Changes to a nanobody against an Actinoalloteichus DUF2218 protein

Our target is a DUF2218 domain-containing protein from Actinoalloteichus.

Here is its sequence: MTELISDHGGHESRAFVPTHRAARYAKQLTNHFGHRVDAEWHEPVGTVRFGEGGVAVLTAEEGGLRMVATAPGSEGLATVERVVGDHLLKFATQDELRVEWVRTP

Here is the starting nanobody, numbered sequentially along the chain: QVQLVESGGGLVQPGGRLRLSCAASGFIFLFTDFQWYRQSPGTERELVAAIGFPRNKTDYGDSVKGRFTISRDNAKTTVYLEMNSLKPEDTATYYCSADDFWGDYWGRGTQVTVSS

Predicted starting complex, target first:
Amino acid sequence: MTELISDHGGHESRAFVPTHRAARYAKQLTNHFGHRVDAEWHEPVGTVRFGEGGVAVLTAEEGGLRMVATAPGSEGLATVERVVGDHLLKFATQDELRVEWVRTP
Amino acid sequence: QVQLVESGGGLVQPGGRLRLSCAASGFIFLFTDFQWYRQSPGTERELVAAIGFPRNKTDYGDSVKGRFTISRDNAKTTVYLEMNSLKPEDTATYYCSADDFWGDYWGRGTQVTVSS
């Protein structure tokens, strides 16, 4: 019996980026995207809404920045991953950050 | 590679109608803002219409309000400009442009000529 759970309502990816500047980067990213899309910063969490394309939630934790991307489709999810990841690296020129996204089932 | 290709221009009489198309390839269309600009010889390029991501908010130049309509078809990855009640002053090269999270891009333009 094959269930139709595979008609996935959402796709999710997570990254944890070690840094002592997590709050700085989370706020900076959230404010930057807020110039173009609906974004809210409520320390320690930034939420960036790309409309029907997806959402990124950026959480400053001890030891690093947690990023959770969600989207209704895999193409949208990949886009959110790229947009957030590319801009984090652009801001973090003084750090050697590495962003590894892991898709969750 | 991203590409914007305009079509639908041509010669039309005053009071006529045209529909311009901008085929957008290589873009993540749903995450992209689009605009139409126009330019006549000897003038500055001017904004005609814009449609914004993510809410499809539209904006129009004062000289075209009420006559032109911008729209987008995400399934066909195409942006449209419906032009009604055309005037000789609308004669120009019309350019499609796009802005995404990485840069700004321009098409090569399509000519619209409004003449008797």

Every structure and binding outcome here is a prediction, with no experimental measurement behind it.

We begin with Asn56Gly in the nanobody's CDR2, where the asparagine makes no lasting contact with the target. The mutant ranks about level, so the starting design remains our best so far, the incumbent. Glycine makes no lasting contact either, which probably explains the indifference.

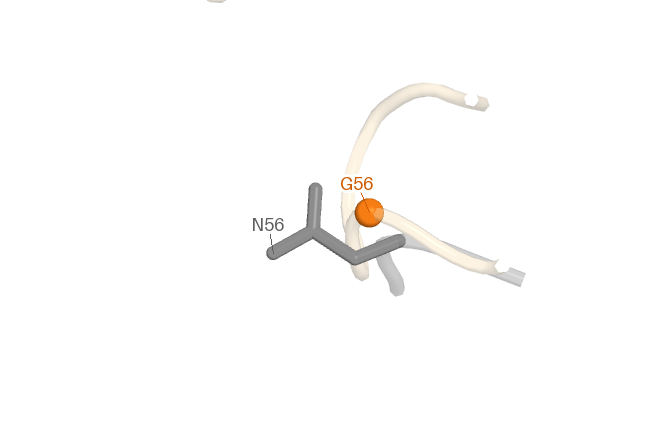
Asn56Gly, with the old residue gray and the new orange; target residues, blue in close-ups, are too distant to appear here. Only one of the repeated predictions is pictured each time, with dashes for its possible hydrogen bonds; the text counts only contacts that most of the models share.

Next we pair Phe31Ile in CDR1 with Asp99His in CDR3. Phe31 lies against the target's Phe50, Gly53, Thr79 and Val80, while Asp99 has a backbone hydrogen bond with its Arg36. The pair is predicted to weaken binding. Ile31 reaches only Thr79, and His99 rests against Arg36 without the bond. Either loss could be responsible.

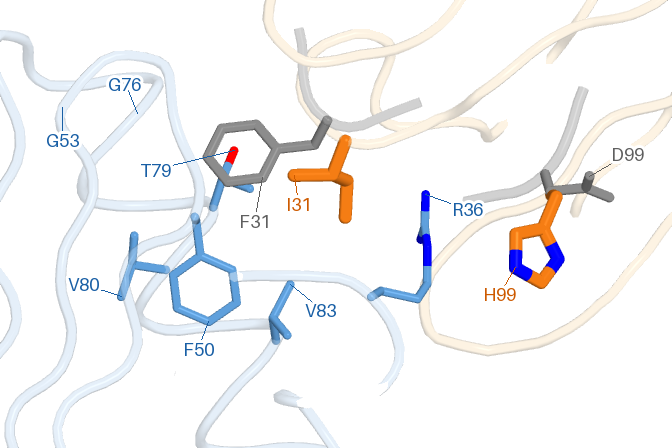
Phe31Ile and Asp99His, with target residues including Arg36, Phe50 and Thr79.

Now take Asp100Lys with Phe101Val, both in CDR3. Asp100 has a backbone hydrogen bond with target Arg36. Phe101 nestles among the target's Phe33, Arg36, Phe50 and Val83, with a backbone hydrogen bond to its His87. This mutant ranks far lower and cannot be placed reliably on the target. A positive charge near arginine and a missing ring are both plausible causes.

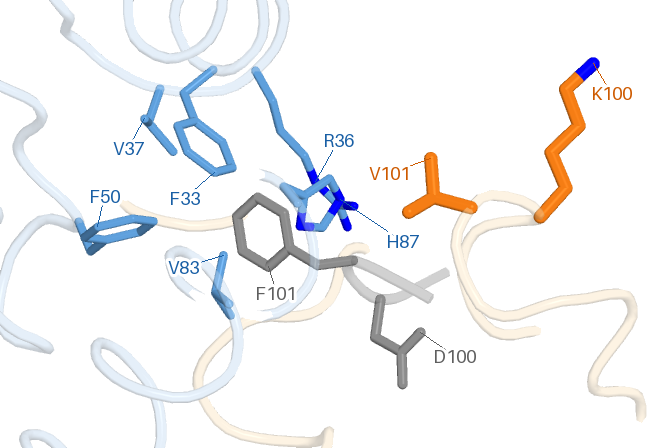
Asp100Lys and Phe101Val overlaid on the earlier pose, near target Phe33, Arg36, Phe50 and Val83.

Phe53Met comes with Asp100Asn. The nanobody's Phe53, in CDR2, touches target Val37 and Phe50, and Asp100 bonds to Arg36 as before. The mutant is predicted to bind more weakly. Asn100 keeps the backbone bond and neighboring Asp99 gains a salt bridge to Arg36, but Met53 touches only Val37. Losing the contact between aromatic rings may matter, as may losing the charge at 100.

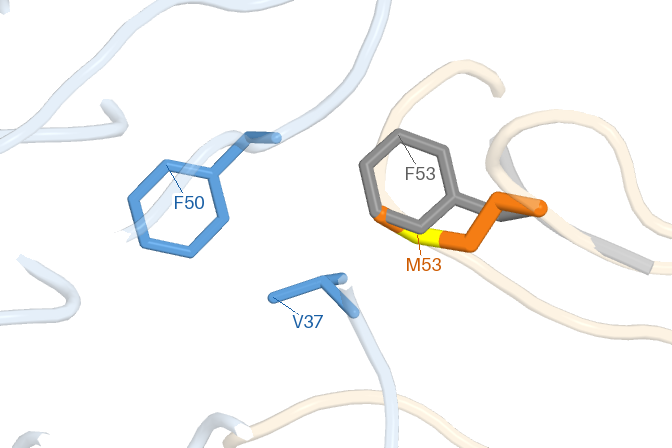
Phe53Met beside target Val37 and Phe50.

Phe31Leu, on its own, replaces the ring that spans target Phe50, Gly53, Thr79 and Val80. It is predicted to weaken binding sharply, and no dependable bound arrangement emerges. Leucine is hydrophobic too, so the site seems to need phenylalanine's size or flatness.

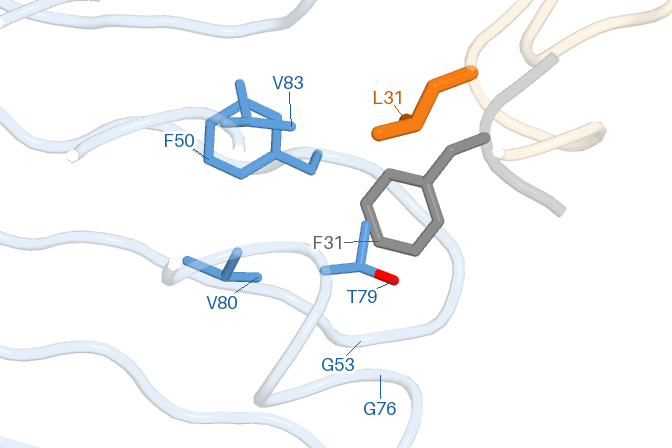
Phe31Leu amid target residues including Phe50, Gly53, Thr79 and Val80.

Asp99Glu lengthens a residue that has a backbone hydrogen bond with target Arg36. The mutant ranks higher and becomes the incumbent. Glu99 keeps the bond and also leans against Arg36, while the nanobody's Ile28 and Phe31 pick up target Glu75 and Gly76, respectively. The extra reach may let the whole interface settle more closely.

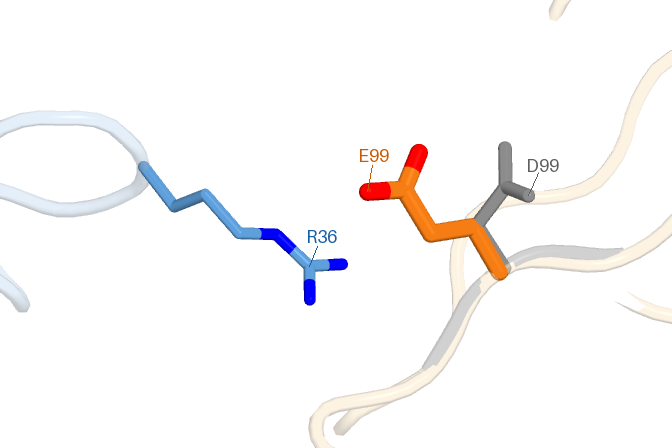
Asp99Glu beside target Arg36.

With Glu99 in place, we try Leu30Val and Asp33Glu in CDR1. Leu30 touches target Gly53, and Asp33 forms a salt bridge with target Arg36. Together the changes are predicted to weaken binding. Val30 touches the target's Glu52 and Gly53, but Glu33 has no stable partner, and Glu99 loses its bond to Arg36. The salt bridge probably depends on length as well as charge.

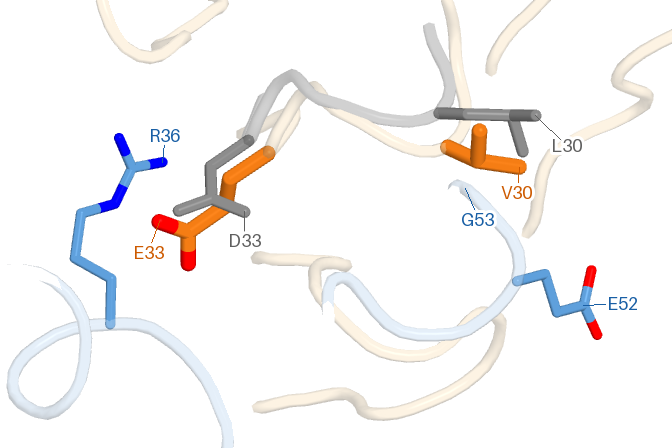
Leu30Val and Asp33Glu with target Arg36, Glu52 and Gly53.

Consider Asp100Thr with Trp102Tyr in CDR3. Asp100 bonds to target Arg36, while Trp102 lies on the target's helical Arg82 and Val83 and hydrogen-bonds to its Asp86. This mutant ranks lower. Tyr102 keeps that hydrogen bond and sits against Val83, Asp86 and His87, but Thr100 merely grazes Arg36. The loosened hold on the arginine looks the likelier cause.

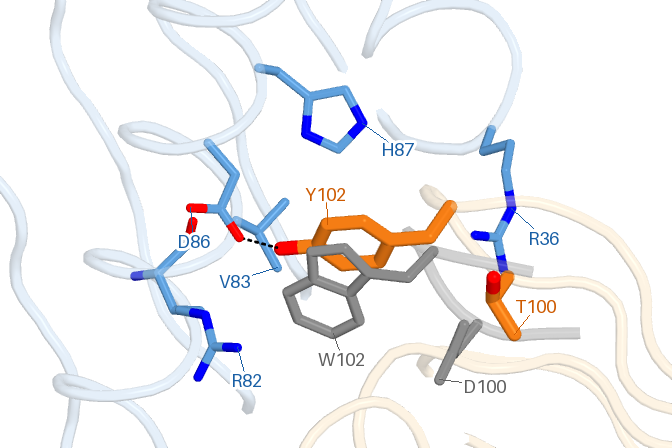
Asp100Thr and Trp102Tyr with target Arg36, Arg82, Val83, Asp86 and His87.

Back in CDR1, Phe31Tyr adds a hydroxyl to the ring between target Phe50 and Thr79, and Asp33Asn neutralizes the salt-bridge partner of target Arg36. The mutant is predicted to bind far more weakly, and its placement is uncertain. The hydroxyl may crowd a snug site, or the charge may be missed; we cannot separate the two.

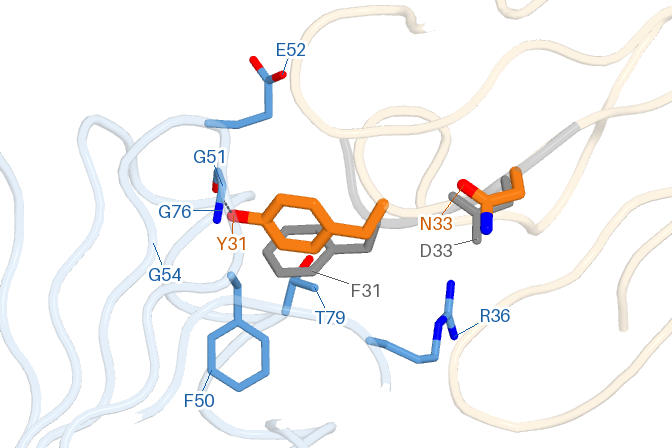
Phe31Tyr and Asp33Asn, with target residues including Arg36, Phe50 and Thr79.

Now Asp100Thr comes alone, again at the backbone bond to target Arg36. It ranks far below the incumbent. Thr100 only brushes Arg36, and Glu99 stops leaning on that arginine. So threonine is enough to do harm, and Tyr102 may even have softened the earlier loss.

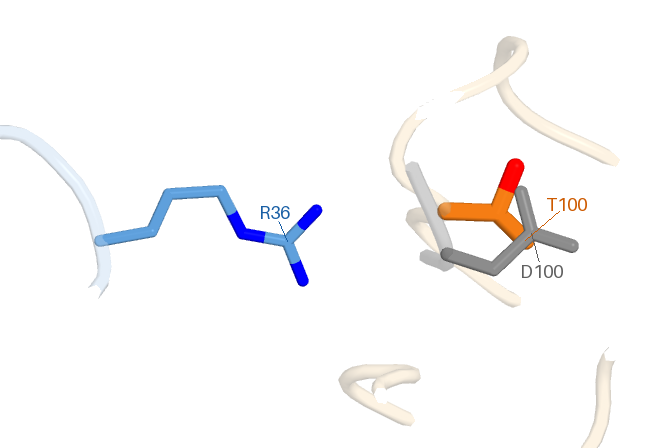
Asp100Thr beside target Arg36.

Phe101Leu exchanges the ring among target Phe33, Arg36, Phe50 and Val83 for a smaller, branched side chain. The change is predicted to weaken binding greatly, leaving no trustworthy picture of the contacts. Leucine presumably cannot fill this aromatic pocket as a ring does.

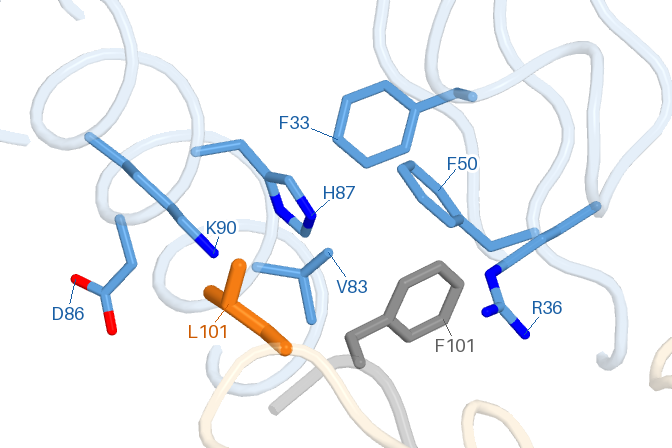
Phe101Leu, with target residues including Phe33, Arg36, Phe50 and Val83.

We then combine Glu99Trp with Phe101Leu, changing both a residue that bonds to and leans on target Arg36 and the ring in the adjoining pocket. The mutant ranks far lower, with no reliable bound position. Leu101 alone could account for that, and tryptophan offers no evident rescue.

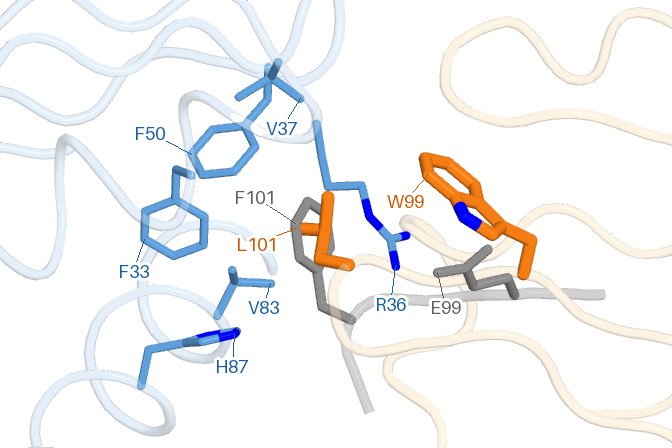
Glu99Trp and Phe101Leu, with target residues including Phe33, Arg36 and Phe50.

Pro54Thr in CDR2 arrives with Glu99His. Pro54 rests on target Phe50 and Gly51, and Glu99 engages target Arg36. This mutant is predicted to bind more tightly, and both changes enter the incumbent. His99 keeps the backbone bond and close contact with Arg36, while Thr54 hardly reaches Gly51. These contacts do not explain the gain, and neither change can claim it alone.

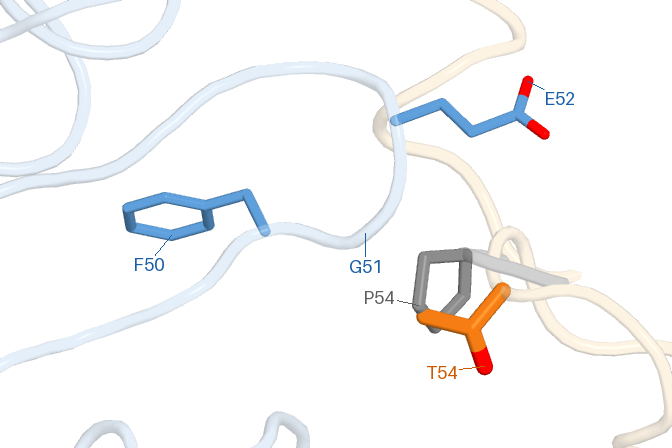
Pro54Thr beside target Phe50, Gly51 and Glu52.

Gly52Arg alters a nanobody CDR2 residue with no persistent target contact. The change is predicted to strengthen binding, so the incumbent takes on Arg52. The arginine has no persistent contact either. It might shape the loop or attract the acidic target from a distance, but that is conjecture.

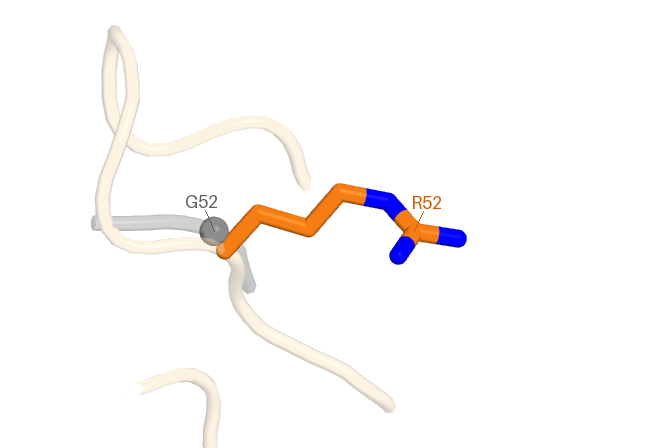
Gly52Arg, with no target residue near enough to draw.

Next come Phe53Tyr and Asp100Ser. Phe53 touches target Val37 and Phe50, and Asp100 has its backbone bond with target Arg36. The pair ranks far lower. Ser100 keeps the bond, but Tyr53 loses Val37, and the CDR1 contacts shift. The added hydroxyl on the ring or the missing charge could be to blame.

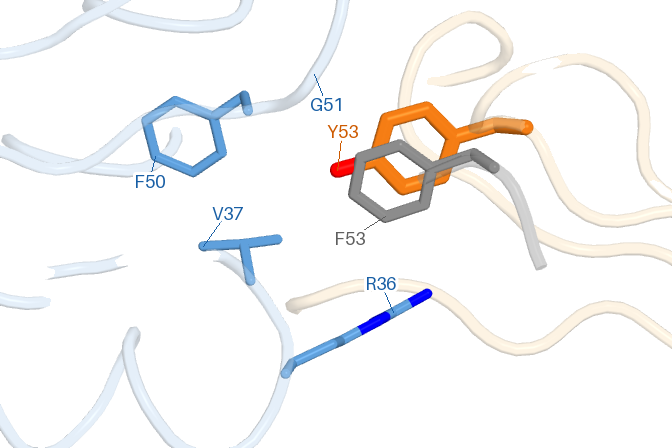
Phe53Tyr with target Arg36, Val37, Phe50 and Gly51.

Phe101Glu puts an acid where the ring meets target Phe33, Arg36, Phe50 and Val83. Predicted binding is far weaker, and the nanobody finds no convincing position. Even with an arginine nearby, burying a charge among these hydrophobic residues is probably costly.

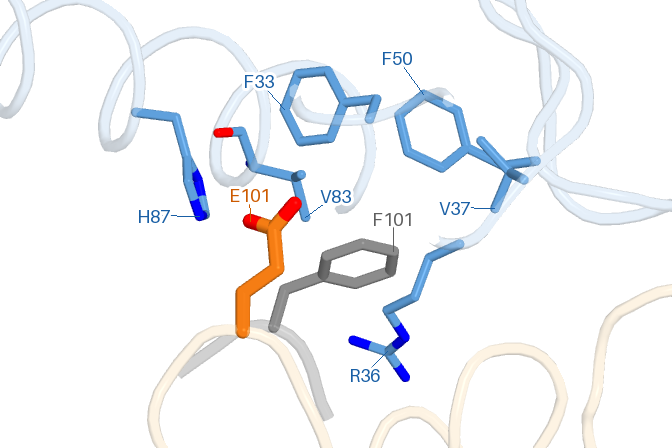
Phe101Glu overlaid on the earlier pose, near target Phe33, Arg36, Phe50 and Val83.

Asp100Glu keeps the charge but lengthens the residue bonded to target Arg36. The mutant is predicted to bind much more weakly. Glu100 loses the backbone bond and scarcely meets Arg36. Asparagine and serine kept that bond, yet their paired mutants also ranked lower, so aspartate's short reach and its charge may both count.

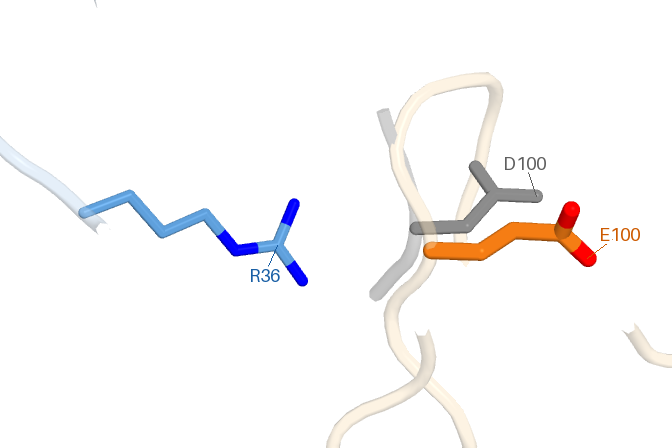
Asp100Glu beside target Arg36.

Phe101Asn offers a small, neutral, polar group in place of the ring among target Phe33, Arg36, Phe50 and Val83. It ranks far lower, and no credible complex forms. As with valine, leucine and glutamate, the simplest reading is that the pocket misses the ring.

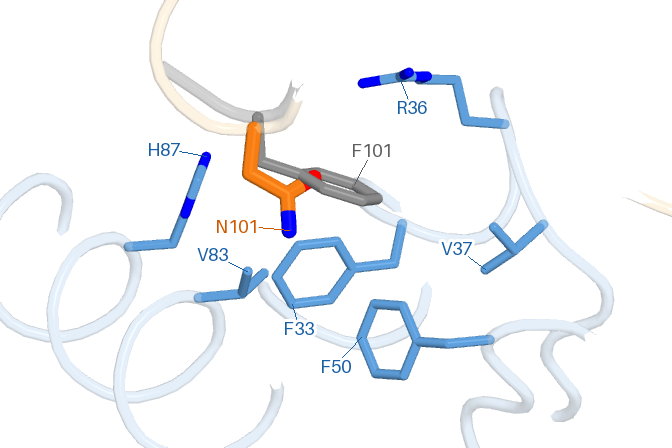
Phe101Asn overlaid on the earlier pose, near target Phe33, Arg36, Phe50 and Val83.

Phe31Ile now comes by itself, where the ring touches target Phe50, Gly53, Gly76, Thr79 and Val80. It is predicted to weaken binding severely. Ile31 retains only Thr79, and the nanobody's Ile28, Leu30 and Phe53 lose contacts too. Phe31 appears to seat the surrounding loops as well as fill its own site.

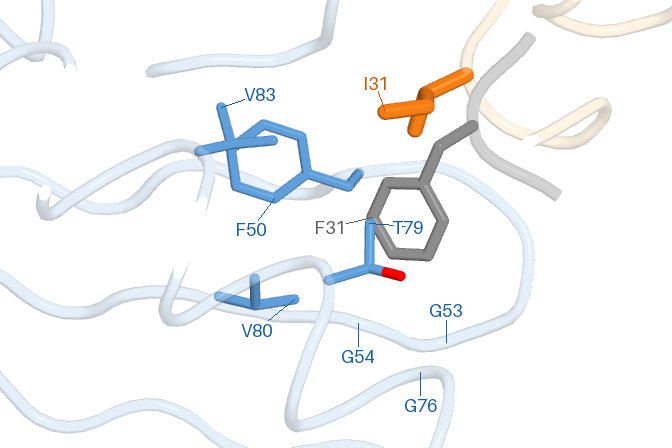
Phe31Ile, with target residues including Phe50, Gly53, Gly76, Thr79 and Val80.

The best design overall carries Gly52Arg, Pro54Thr and Asp99His, the last reached by way of glutamate. It ranks far higher than the start, and its interface is predicted with confidence, with Thr54 now resting against target Val37.

Here is its sequence: QVQLVESGGGLVQPGGRLRLSCAASGFIFLFTDFQWYRQSPGTERELVAAIRFTRNKTDYGDSVKGRFTISRDNAKTTVYLEMNSLKPEDTATYYCSAHDFWGDYWGRGTQVTVSS

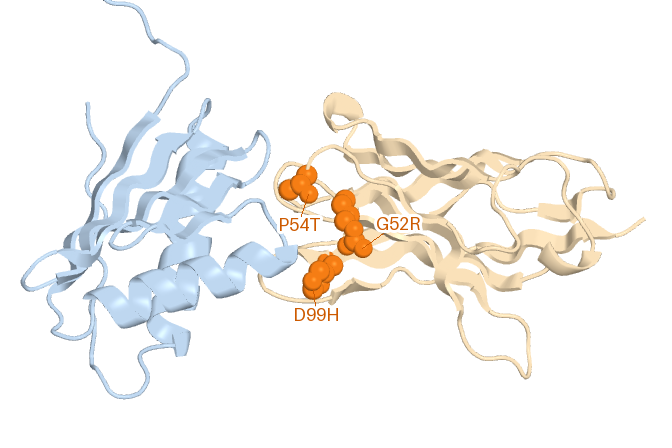
The final complex, with the target pale blue, the nanobody pale orange, and Gly52Arg, Pro54Thr and Asp99His as orange spheres.

So what does this target want? Above all, the predictions favor phenylalanine at nanobody positions 31 and 101, the first spanning target Phe50 and the helix bearing Thr79, the second among target Phe33, Arg36, Phe50 and Val83. Around Arg36 they favor short acids at nanobody positions 33 and 100, and a residue at 99 that both bonds to the arginine and lies against it, as glutamate and histidine can. The nanobody's Phe53 and Trp102 extend the aromatic surface, though neither is tested alone. Its Arg52 is favored, as is Thr54 together with His99, for reasons the contacts leave open.

The predictions argue against shrinking either central ring, even to another hydrophobic side chain, against polar residues at 101, and against replacing Asp100. With less certainty, since those changes come in pairs, they also discourage lengthening or neutralizing Asp33.